Substitutions in an antibody against a Clostridium LysR-type protein

The target, an HTH lysR-type domain-containing protein from Clostridium: MTLQQLKYVIEVAERGSMSVAAKSLFIAQPSLSNAIKELEKEIKINIFIRSNKGIRISSEGREFLGYAKQVIKQVLKIWYKPRI

The starting binder, an antibody Fv: VH: QVQLQESGPGLVAPSQSLSITCTVSGFSHDLLGDNWVRQPPGKGLEWLGMINSDDNTAYNSALKSRLSISKDNSKSQVFLKMNSLHTDDTARYYCARSFSSRLDYWGQGTTVTVSS VL: DIVLTQSPASLSASVGETVTITCRASGNIANTLAWYQQKQGKSPQLLVYYTSDLADGVPSRFSGSGSGTQYSLKINSLQPDDFGSYYCQHGYENPWTFGGGTKLEIK

The two are predicted to dock like this:
């Protein structure tokens, strides 16, 4: 499980679309999709429910998303502590 | 703590090239994208382009033919090159780091004046 | 390119007032809008991202809202530290663009 995979999950969740997220990240959509599929396989959770009309977040995926956002927030705090 | 510091030439003649370096000090990580933004005196912000953590680049379409963004991860440096300078390229140039498509962390900027 | 039109271009207000700055996009930008504050002589600082999420350390008197092509930043109970310039920005597609800015001045 990588921080980049967590970033990708957050981006897809916030955009509601794999293709929009890929545009915003300046990456190819297959690369984004594959990274998320690898994460889902590793954690044994289907984070997103995919259809030809778009994606939705599963209930397990929404819980995972909450933790993913917290992990990223804390990592960025460690790296980029605000100036006092 | 990570800090961003731009270093550039200050004054450059028209038709010459601009080279600016952004040095990332402290613990550097490639989770974030590296962006360049400029601001002409008394004017608004203009996004120039970026290089993301996967080394893909994107450029402002109006400036694309004159721009190159690259990085050297071993030195924690990001580079902006702009060719064929005009006086309209006079601006404060910022490097900034983006988590996604938002610019989370900004350098102090460096002023470049294009004048004969 | 997606053009962001901010309104008003400048605004005068007193401490304690509530103000709203708008940003209209020339196309749908989904949930990609961010807002930045820039004080005179300083670098921009992120205030809001994903339309309505506050960056760390930003007071709750700031709020963002909107969808589709219409977005706003609201500042409740203005403080002296809030005066400066505000920019919206979209990250929907290449190129990312900023709005023209709104200068918020003390009345």
């Amino acid at each position: 499980m990588t921080l980049q995979q967590l970033k990708y999950v957050i981006e897809v969740a916030e955009r509601g679309s794999m293709s929009v997220a890929a545009k915003s990240l300046f990456i190819a959509q297959p690369s984004l999709s594959n990274a998320i599929k690898e994460l889902e396989k590793e954690i044994k959770i289907n984070i997103f429910i995919r259809s030809n009309k778009g994606i939705r977040i599963s209930s397990e995926g929404r819980e995972f998303l909450g933790y993913a956002k917290q992990v990223i927030k804390q990592v960025l705090k460690i790296w980029y502590k605000p100036r006092i | 703590q990570v800090q961003l510091q731009e270093s550039g030439p200050g004054l450059v003649a028209p038709s010459q090239s601009l080279s600016i370096t952004c040095t990332v000090s402290g613990f550097s990580h490639d989770l974030l994208g590296d962006n360049w933004v400029r601001q002409p005196p008394g004017k608004g912000l203009e996004w120039l382009g970026m290089i993301n953590s996967d080394d893909n680049t994107a450029y402002n379409s109006a400036l694309k033919s004159r721009l190159s963004i690259s990085k050297d991860n071993s030195k924690s440096q990001v580079f902006l090159k702009m060719n064929s300078l005009h006086t309209d390229d006079t601006a404060r140039y910022y490097c900034a780091r983006s988590f996604s498509s938002r610019l989370d962390y900004w350098g102090q900027g460096t002023t470049v004046t294009v004048s004969s | 390119d997606i053009v962001l039109t901010q309104s008003p271009a400048s605004l005068s207000a007193s401490v304690g007032e509530t103000v709203t700055i708008t940003c209209r996009a020339s196309g749908n930008i989904a949930n990609t809008l961010a807002w930045y504050q820039q004080k005179q002589g300083k670098s921009p600082q992120l205030l809001v991202y994903y339309t309505s999420d506050l960056a760390d350390g930003v007071p709750s008197r700031f709020s963002g809202s909107g969808s589709g092509t219409q977005y706003s930043l609201k500042i409740n109970s203005l403080q002296p530290d809030d005066f400066g310039s505000y920019y919206c920005q979209h990250g929907y597609e290449n190129p990312w663009t900023f709005g023209g800015g709104t200068k918020l001045e003390i009345k």

The site was mostly helical. The heavy chain covered target Leu3, Lys7, Ile72, Leu76, Trp79 and Tyr80, a largely nonpolar surface. Both chains reached a charged patch formed by target Glu11, Glu14 and Arg15, and both touched target Phe26 in a loop. Residues are numbered sequentially along each chain, not by an antibody convention. All structures and binding outcomes here were computed, not measured. Each round altered the best design so far, called the incumbent.

Round 1 checked heavy-chain Phe99Leu and Ser101Ile with light-chain Asp53Tyr, and the prediction looked like a downgrade. In CDR-H3, Phe99 had rested against target Lys7 and Ile72, whereas leucine kept only the Lys7 packing and lost a backbone hydrogen bond there. Isoleucine gave up serine's hydrogen bond to target Arg15. Replacing Asp53 removed a like charge near target Glu14, but the tyrosine found no lasting partner, and light-chain Asn31 lost its hydrogen bonds.

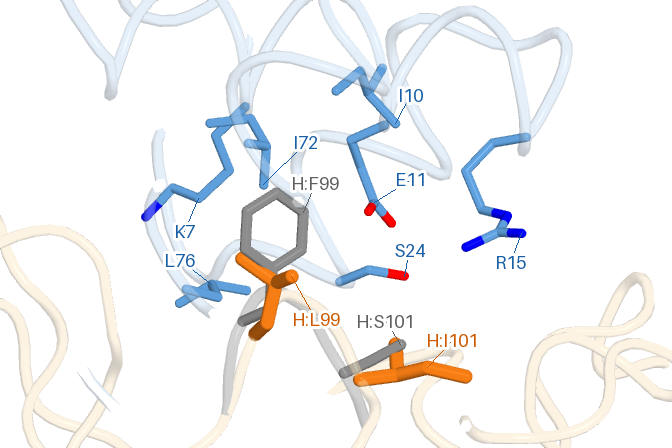
Heavy-chain Phe99Leu and Ser101Ile, with old side chains in gray, new ones in orange, and target residues including Lys7, Arg15 and Ile72 in blue. Each close-up shows one of several predicted models, with close polar atoms joined by dashes; the text follows the consensus of the predictions, so the two can differ.

Round 2 changed the binder by heavy-chain Asn52Val and light-chain Thr32Tyr and Tyr92Thr. What followed for predicted binding was impairment. Valine could not reproduce the CDR-H2 asparagine's hydrogen bonds to the backbone of target Leu25 and Phe26. In CDR-L3, threonine only grazed target Val20, where the tyrosine had packed. The new CDR-L1 tyrosine hydrogen-bonded to target Arg15, apparently too little to compensate.

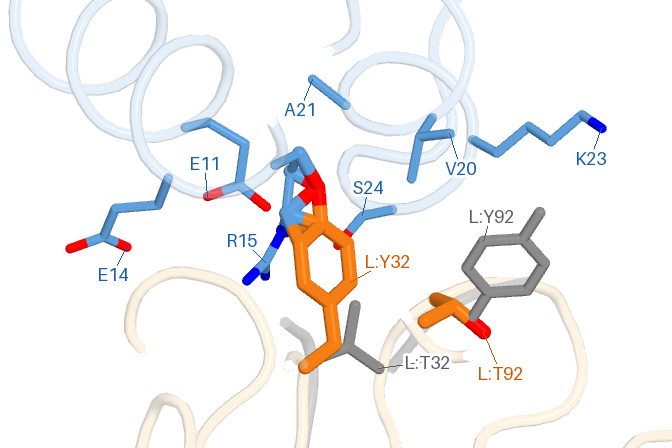
Light-chain Thr32Tyr and Tyr92Thr beside target Arg15, Val20 and Ser24.

In round 3, heavy-chain His29Arg, Leu32His and Ala58Thr lost heavily to the incumbent on predicted binding. His29 had leaned on target Trp79, Leu32 on target Leu76 and Tyr80, and Ala58 on target Phe26. The variant could not be placed reliably, so its contacts were unknown. Added polarity against these nonpolar partners was one possible cause.

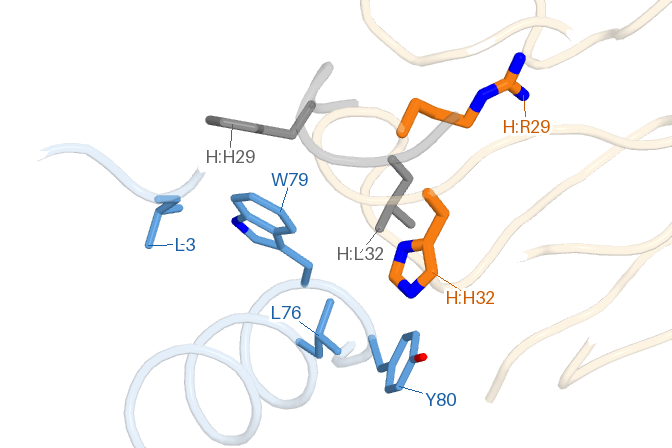
Heavy-chain Leu32His and His29Arg with target Leu76, Trp79 and Tyr80.

For round 4, heavy-chain His29Asp and Asn52Asp with light-chain Ala30Gly, binding was expected to rise. In CDR-H1, Asp29 kept the contact with target Trp79 and added a hydrogen bond to target Tyr80, whose hydroxyl suits a carboxylate. Heavy-chain Asp52 lost the asparagine's bonds to the target backbone, and light-chain position 30 had no stable contact before or after. The new bond offered a plausible explanation, though no substitution was tested alone. All three entered the incumbent.

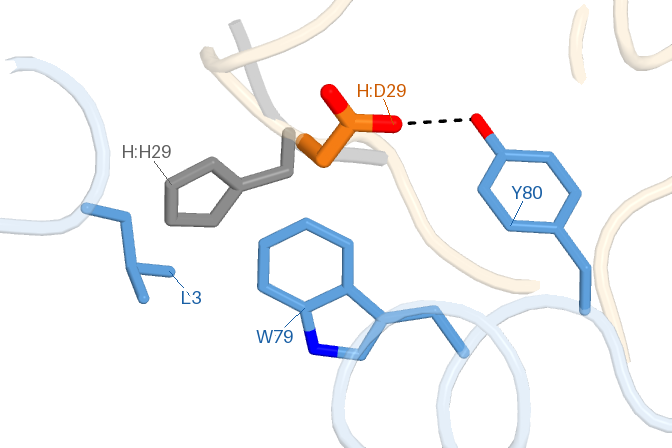
Heavy-chain His29Asp near target Leu3, Trp79 and Tyr80.

Round 5 tested heavy-chain Ala58Ile and Arg97Thr with light-chain Tyr50His, and the computed result was a large downgrade. The CDR-L2 tyrosine had spanned target Ile10, Glu11 and Glu14 and hydrogen-bonded to Glu11, but the smaller histidine reached only Glu14. Heavy-chain Thr97 still bonded to target Tyr80 without arginine's packing, while heavy-chain Ile58 stayed on target Phe26. Heavy-chain Asp29 also lost its hydrogen bond, so the damage may have been spread across the interface.

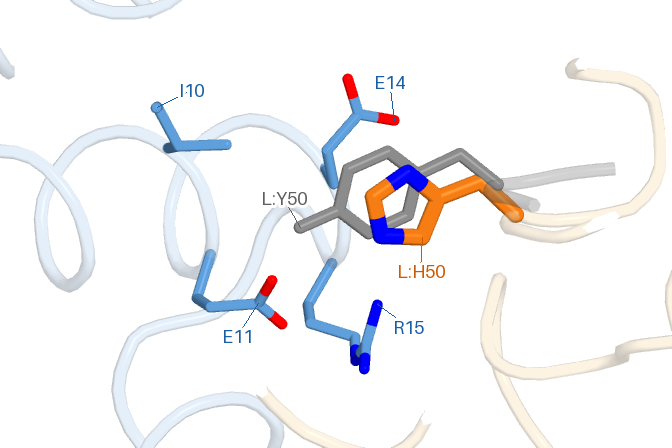
Light-chain Tyr50His beside target Ile10, Glu11 and Glu14.

Round 6 introduced light-chain Glu93Met alone, and the modelled consequence was stronger binding. This CDR-L3 glutamate had formed a salt bridge with target Lys23, whereas methionine merely brushed target Ser24. The antibody shifted, bringing heavy-chain Asn56 against target Phe26 and light-chain Asn31 against target Glu14, with a new bond between the backbones of the latter pair. Other contacts were lost, including heavy-chain Trp47 on target Phe26. The benefit seemed to lie in the rearrangement more than in anything methionine touched. Met93 was carried forward.

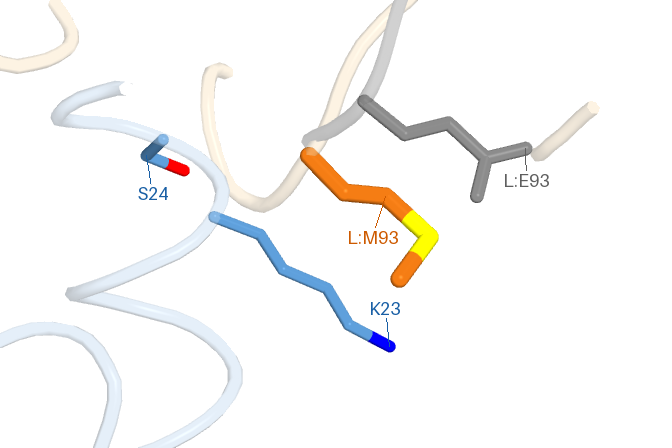
Light-chain Glu93Met near target Lys23 and Ser24.

In round 7, light-chain Met93His roughly tied with the incumbent on predicted binding. Histidine, like methionine, made only glancing contact with target Ser24, which suggested that neither side chain contributed much directly. Methionine stayed.

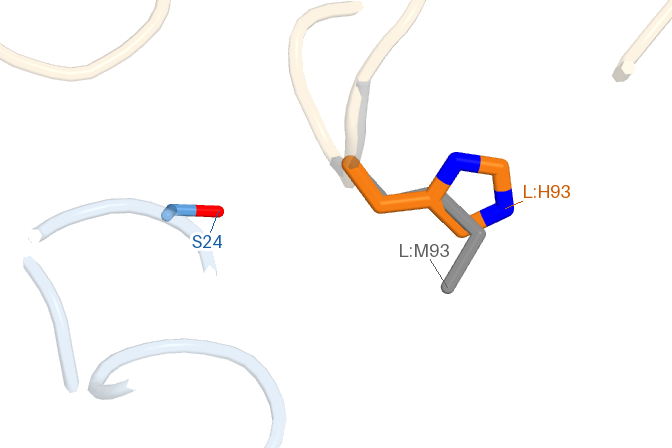
Light-chain Met93His next to target Ser24.

For round 8, heavy-chain Ser101Thr, the model expected binding to fall sharply. The CDR-H3 serine had scarcely reached target Arg15, while threonine hydrogen-bonded to it and packed against target Ser24. These local gains did not explain the result. The extra methyl group may have disturbed the wider fit, since, among other changes, heavy-chain Phe99 left target Ile10 and light-chain Asn31 lost its backbone bond with target Glu14.

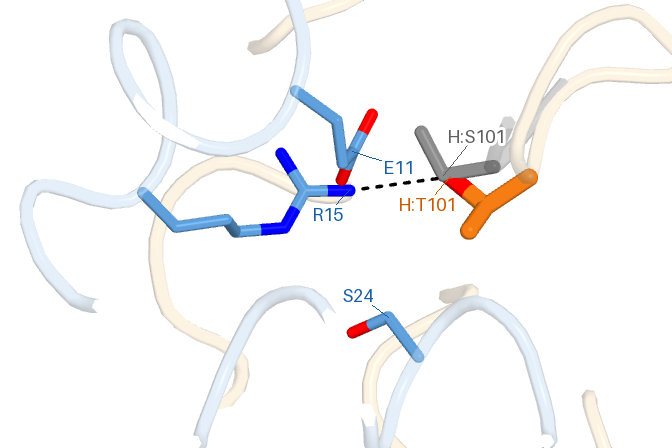
Heavy-chain Ser101Thr near target Glu11, Arg15 and Ser24, with the old binder laid onto the new pose.

Round 9 checked heavy-chain Ser100Arg and Asp104Asn with light-chain Tyr92Phe, a severe downgrade in the prediction. Heavy-chain Ser100 had hydrogen-bonded to target Glu11 and Arg15, Asp104 had skimmed target Leu76, and light-chain Tyr92 had lain against target Arg15 and Val20. No dependable arrangement emerged for the variant. A bulky cation beside target Arg15 could have been unfavorable, but that remained conjecture.

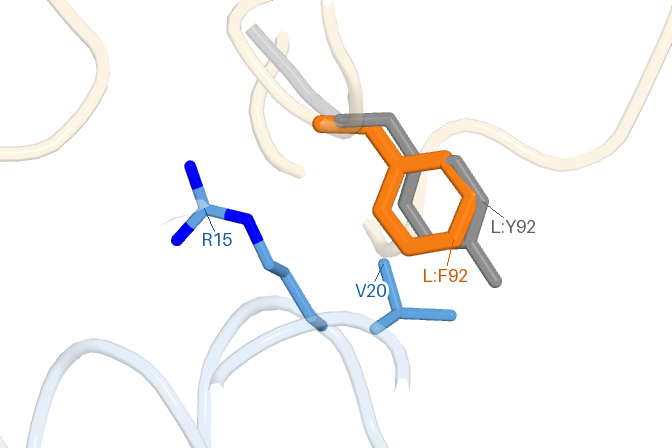
Light-chain Tyr92Phe by target Arg15 and Val20, with the variant laid onto the earlier design's pose.

Round 10 changed the binder by light-chain Tyr92Lys, and predicted binding was greatly impaired. Tyrosine had packed against target Arg15 and Val20 while its backbone bonded to target Arg15 and Ser24. Lysine retained only faint contacts. A flexible, positive side chain was probably a poor replacement for a broad ring lying against an arginine and a valine.

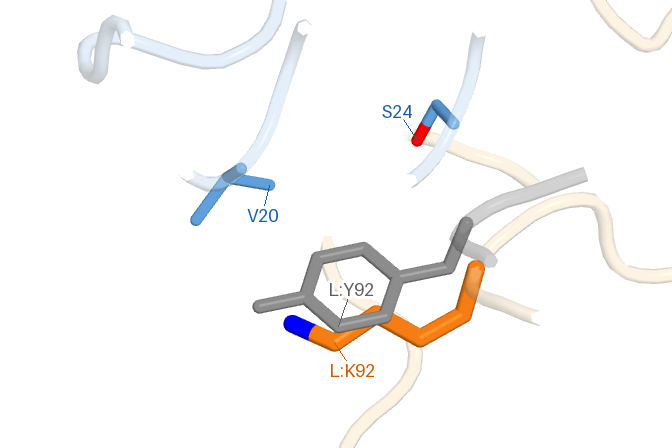
Light-chain Tyr92Lys near target Val20 and Ser24, with the old binder superimposed on the new pose.

In round 11, heavy-chain Asp52Asn with light-chain Met93Glu and Pro95Val came out about level with the incumbent on computed binding. Glutamate restored the salt bridge to target Lys23, while light-chain Tyr92 lost its backbone bond to target Ser24. Heavy-chain Asn52 did not recover its original hydrogen bonds, and light-chain position 95 had no persistent contact either way. Gains and losses may have cancelled, and the incumbent stood.

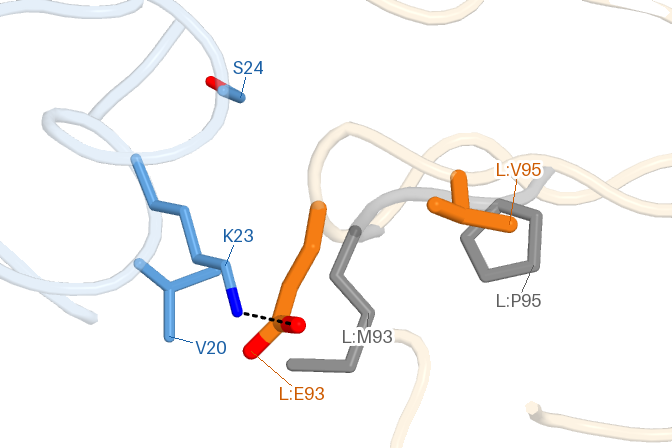
Light-chain Met93Glu and Pro95Val with target Val20, Lys23 and Ser24.

For round 12, heavy-chain Leu32Phe, Thr57Lys and Ser101Thr, binding was expected to drop steeply. The CDR-H1 leucine had bridged target Leu76 and Tyr80, but phenylalanine met only Leu76 in a shifted complex. Lysine lost threonine's marginal contact with target Phe26. Heavy-chain Thr101 behaved as in round 8, with the same losses elsewhere, so it might have sufficed to cause the drop.

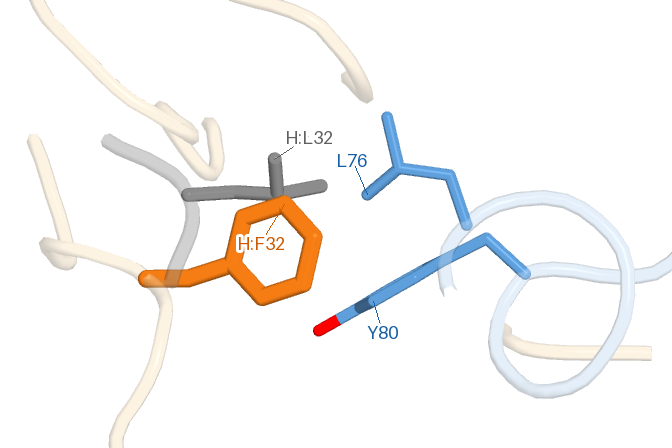
Heavy-chain Leu32Phe beside target Leu76 and Tyr80.

Round 13 tried light-chain Tyr92Gln, which was modelled as a downgrade. Glutamine hydrogen-bonded to target Arg15 but gave up the ring's packing against target Arg15 and Val20, along with the backbone bonds. As with lysine, the result suggested that a polar side chain could not replace the aromatic surface.

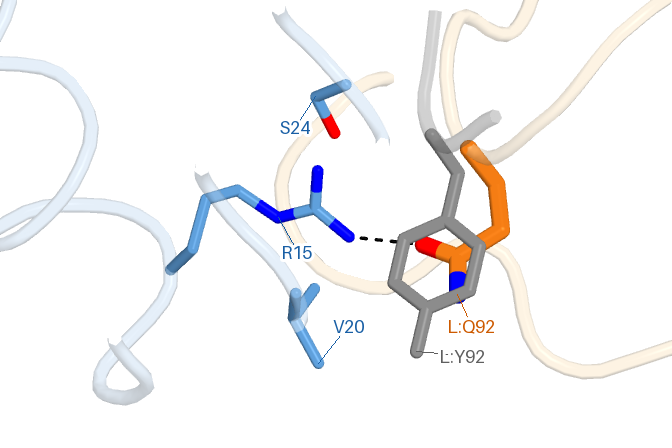
Light-chain Tyr92Gln near target Arg15, Val20 and Ser24, with the old binder laid onto the new pose.

Round 14 made the substitution light-chain Asn94Gly. A large loss of predicted binding followed. Both residues only grazed target Phe26, so direct contacts offered no explanation. Glycine may have loosened CDR-L3 and altered how the antibody sat, consistent with heavy-chain Asn56 leaving target Phe26 and heavy-chain Phe99 leaving target Ile10.

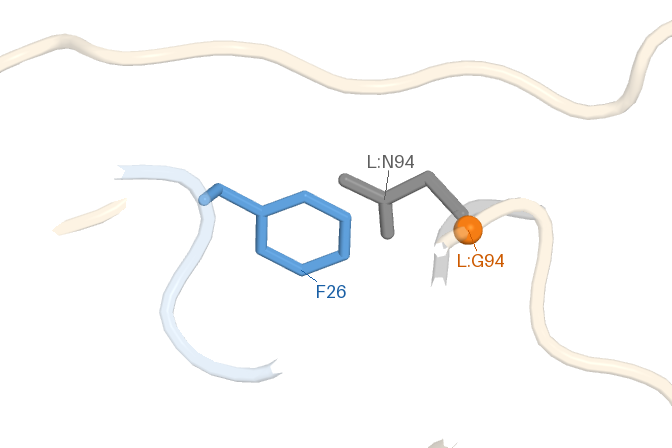
Light-chain Asn94Gly by target Phe26, with the old binder superimposed on the new pose.

In round 15, light-chain Asn31Thr beat the incumbent on predicted binding. This CDR-L1 position kept its backbone-to-backbone bond with target Glu14, but where asparagine had engaged the glutamate's side chain, threonine bonded to its backbone. Heavy-chain Ser100 traded its bond to target Glu11 for packing and gained bonds to target Glu14 and Arg15. The shorter threonine may have freed the target's Glu14 carboxylate for CDR-H3. Thr31 joined the incumbent.

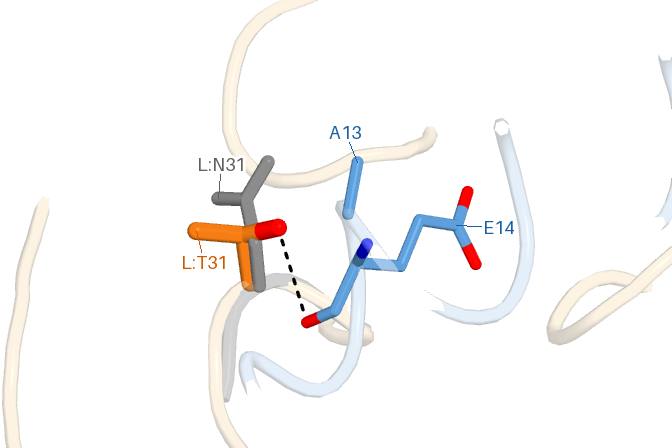
Light-chain Asn31Thr beside target Ala13 and Glu14.

For round 16, light-chain Thr31Ile, Asp53Glu and Tyr92Gln, the model expected a large fall in binding. Isoleucine, branched like threonine but without its hydroxyl, lost the bonds to target Glu14. In CDR-L2, Asp53 had by now formed a salt bridge with target Lys69, which the longer glutamate failed to keep. Glutamine, already unfavorable alone, again surrendered the packing against target Arg15 and Val20.

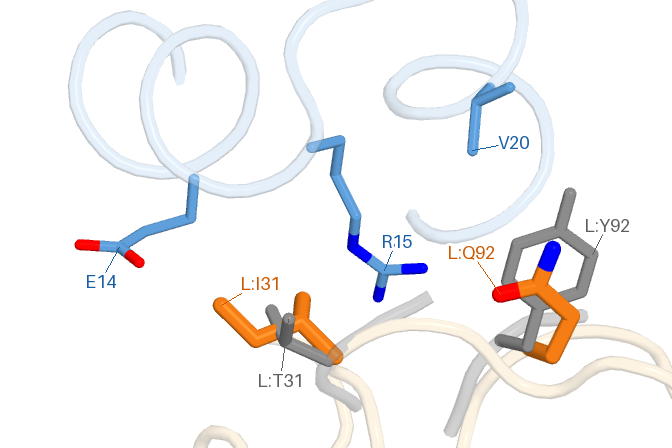
Light-chain Tyr92Gln and Thr31Ile near target Glu14, Arg15 and Val20, with the old binder laid onto the new pose.

Round 17 checked light-chain Gly91Tyr, and the prediction showed a major downgrade. This CDR-L3 position kept its backbone bond to target Arg15, but the ring added no contact of its own. Heavy-chain Ser100 and Ser101 both lost their bonds to target Glu14, suggesting that the added bulk disturbed the neighboring CDR-H3.

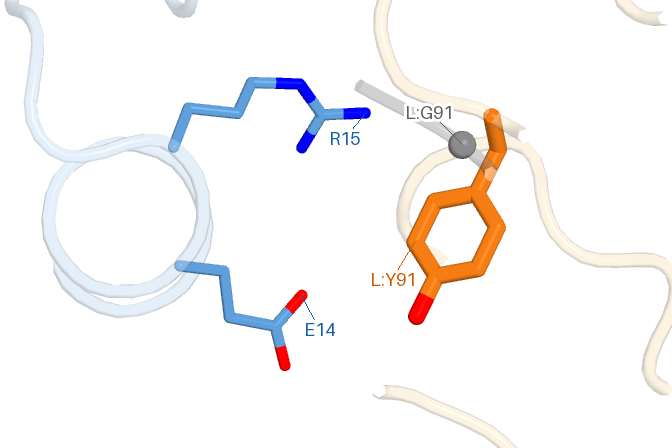
Light-chain Gly91Tyr next to target Glu14 and Arg15.

The best design overall was the incumbent from round 15, predicted to bind far better than the start. It carried heavy-chain His29Asp and Asn52Asp and light-chain Ala30Gly, Asn31Thr and Glu93Met.

Its sequence: VH: QVQLQESGPGLVAPSQSLSITCTVSGFSDDLLGDNWVRQPPGKGLEWLGMIDSDDNTAYNSALKSRLSISKDNSKSQVFLKMNSLHTDDTARYYCARSFSSRLDYWGQGTTVTVSS VL: DIVLTQSPASLSASVGETVTITCRASGNIGTTLAWYQQKQGKSPQLLVYYTSDLADGVPSRFSGSGSGTQYSLKINSLQPDDFGSYYCQHGYMNPWTFGGGTKLEIK

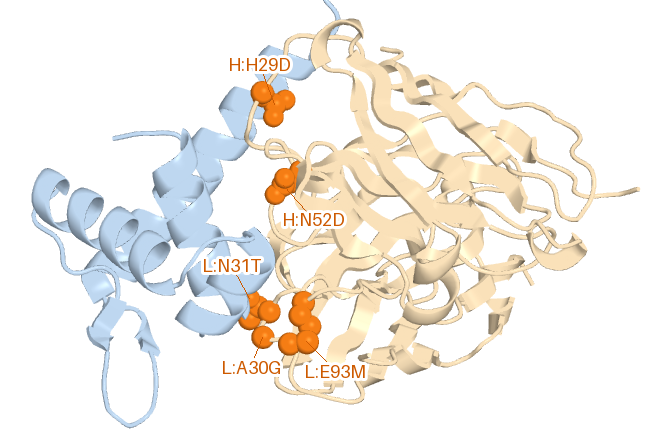
The whole final complex, with the target in pale blue, the binder in pale orange, and side chains that differ from the start as orange spheres.

Against the target's nonpolar surface, the predictions favored designs that kept aromatic and aliphatic side chains: heavy-chain Phe27 and Leu31 on target Trp79, heavy-chain Leu32 on target Leu76 and Tyr80, and heavy-chain Phe99 across target Lys7, Ile10 and Ile72. Heavy-chain Asp29 and Arg97 bordered this surface, while heavy-chain Met50 and Asn56 covered target Phe26. Support for these positions came from contacts and combined substitutions only.

Around target Glu14 and Arg15, the predictions favored small hydroxyl-bearing residues, namely light-chain Thr31 and heavy-chain Ser100 and Ser101, flanked by the rings of light-chain Tyr50 and Tyr92. Light-chain Asp53 and Asp56 supplied negative charge for target Lys69 and Lys77. Light-chain position 93 accepted methionine or histidine and needed no salt bridge. The clearest things to avoid were added bulk at light-chain Gly91, branching at heavy-chain Ser101, glycine at light-chain position 94, and flexible polar replacements for light-chain Tyr92.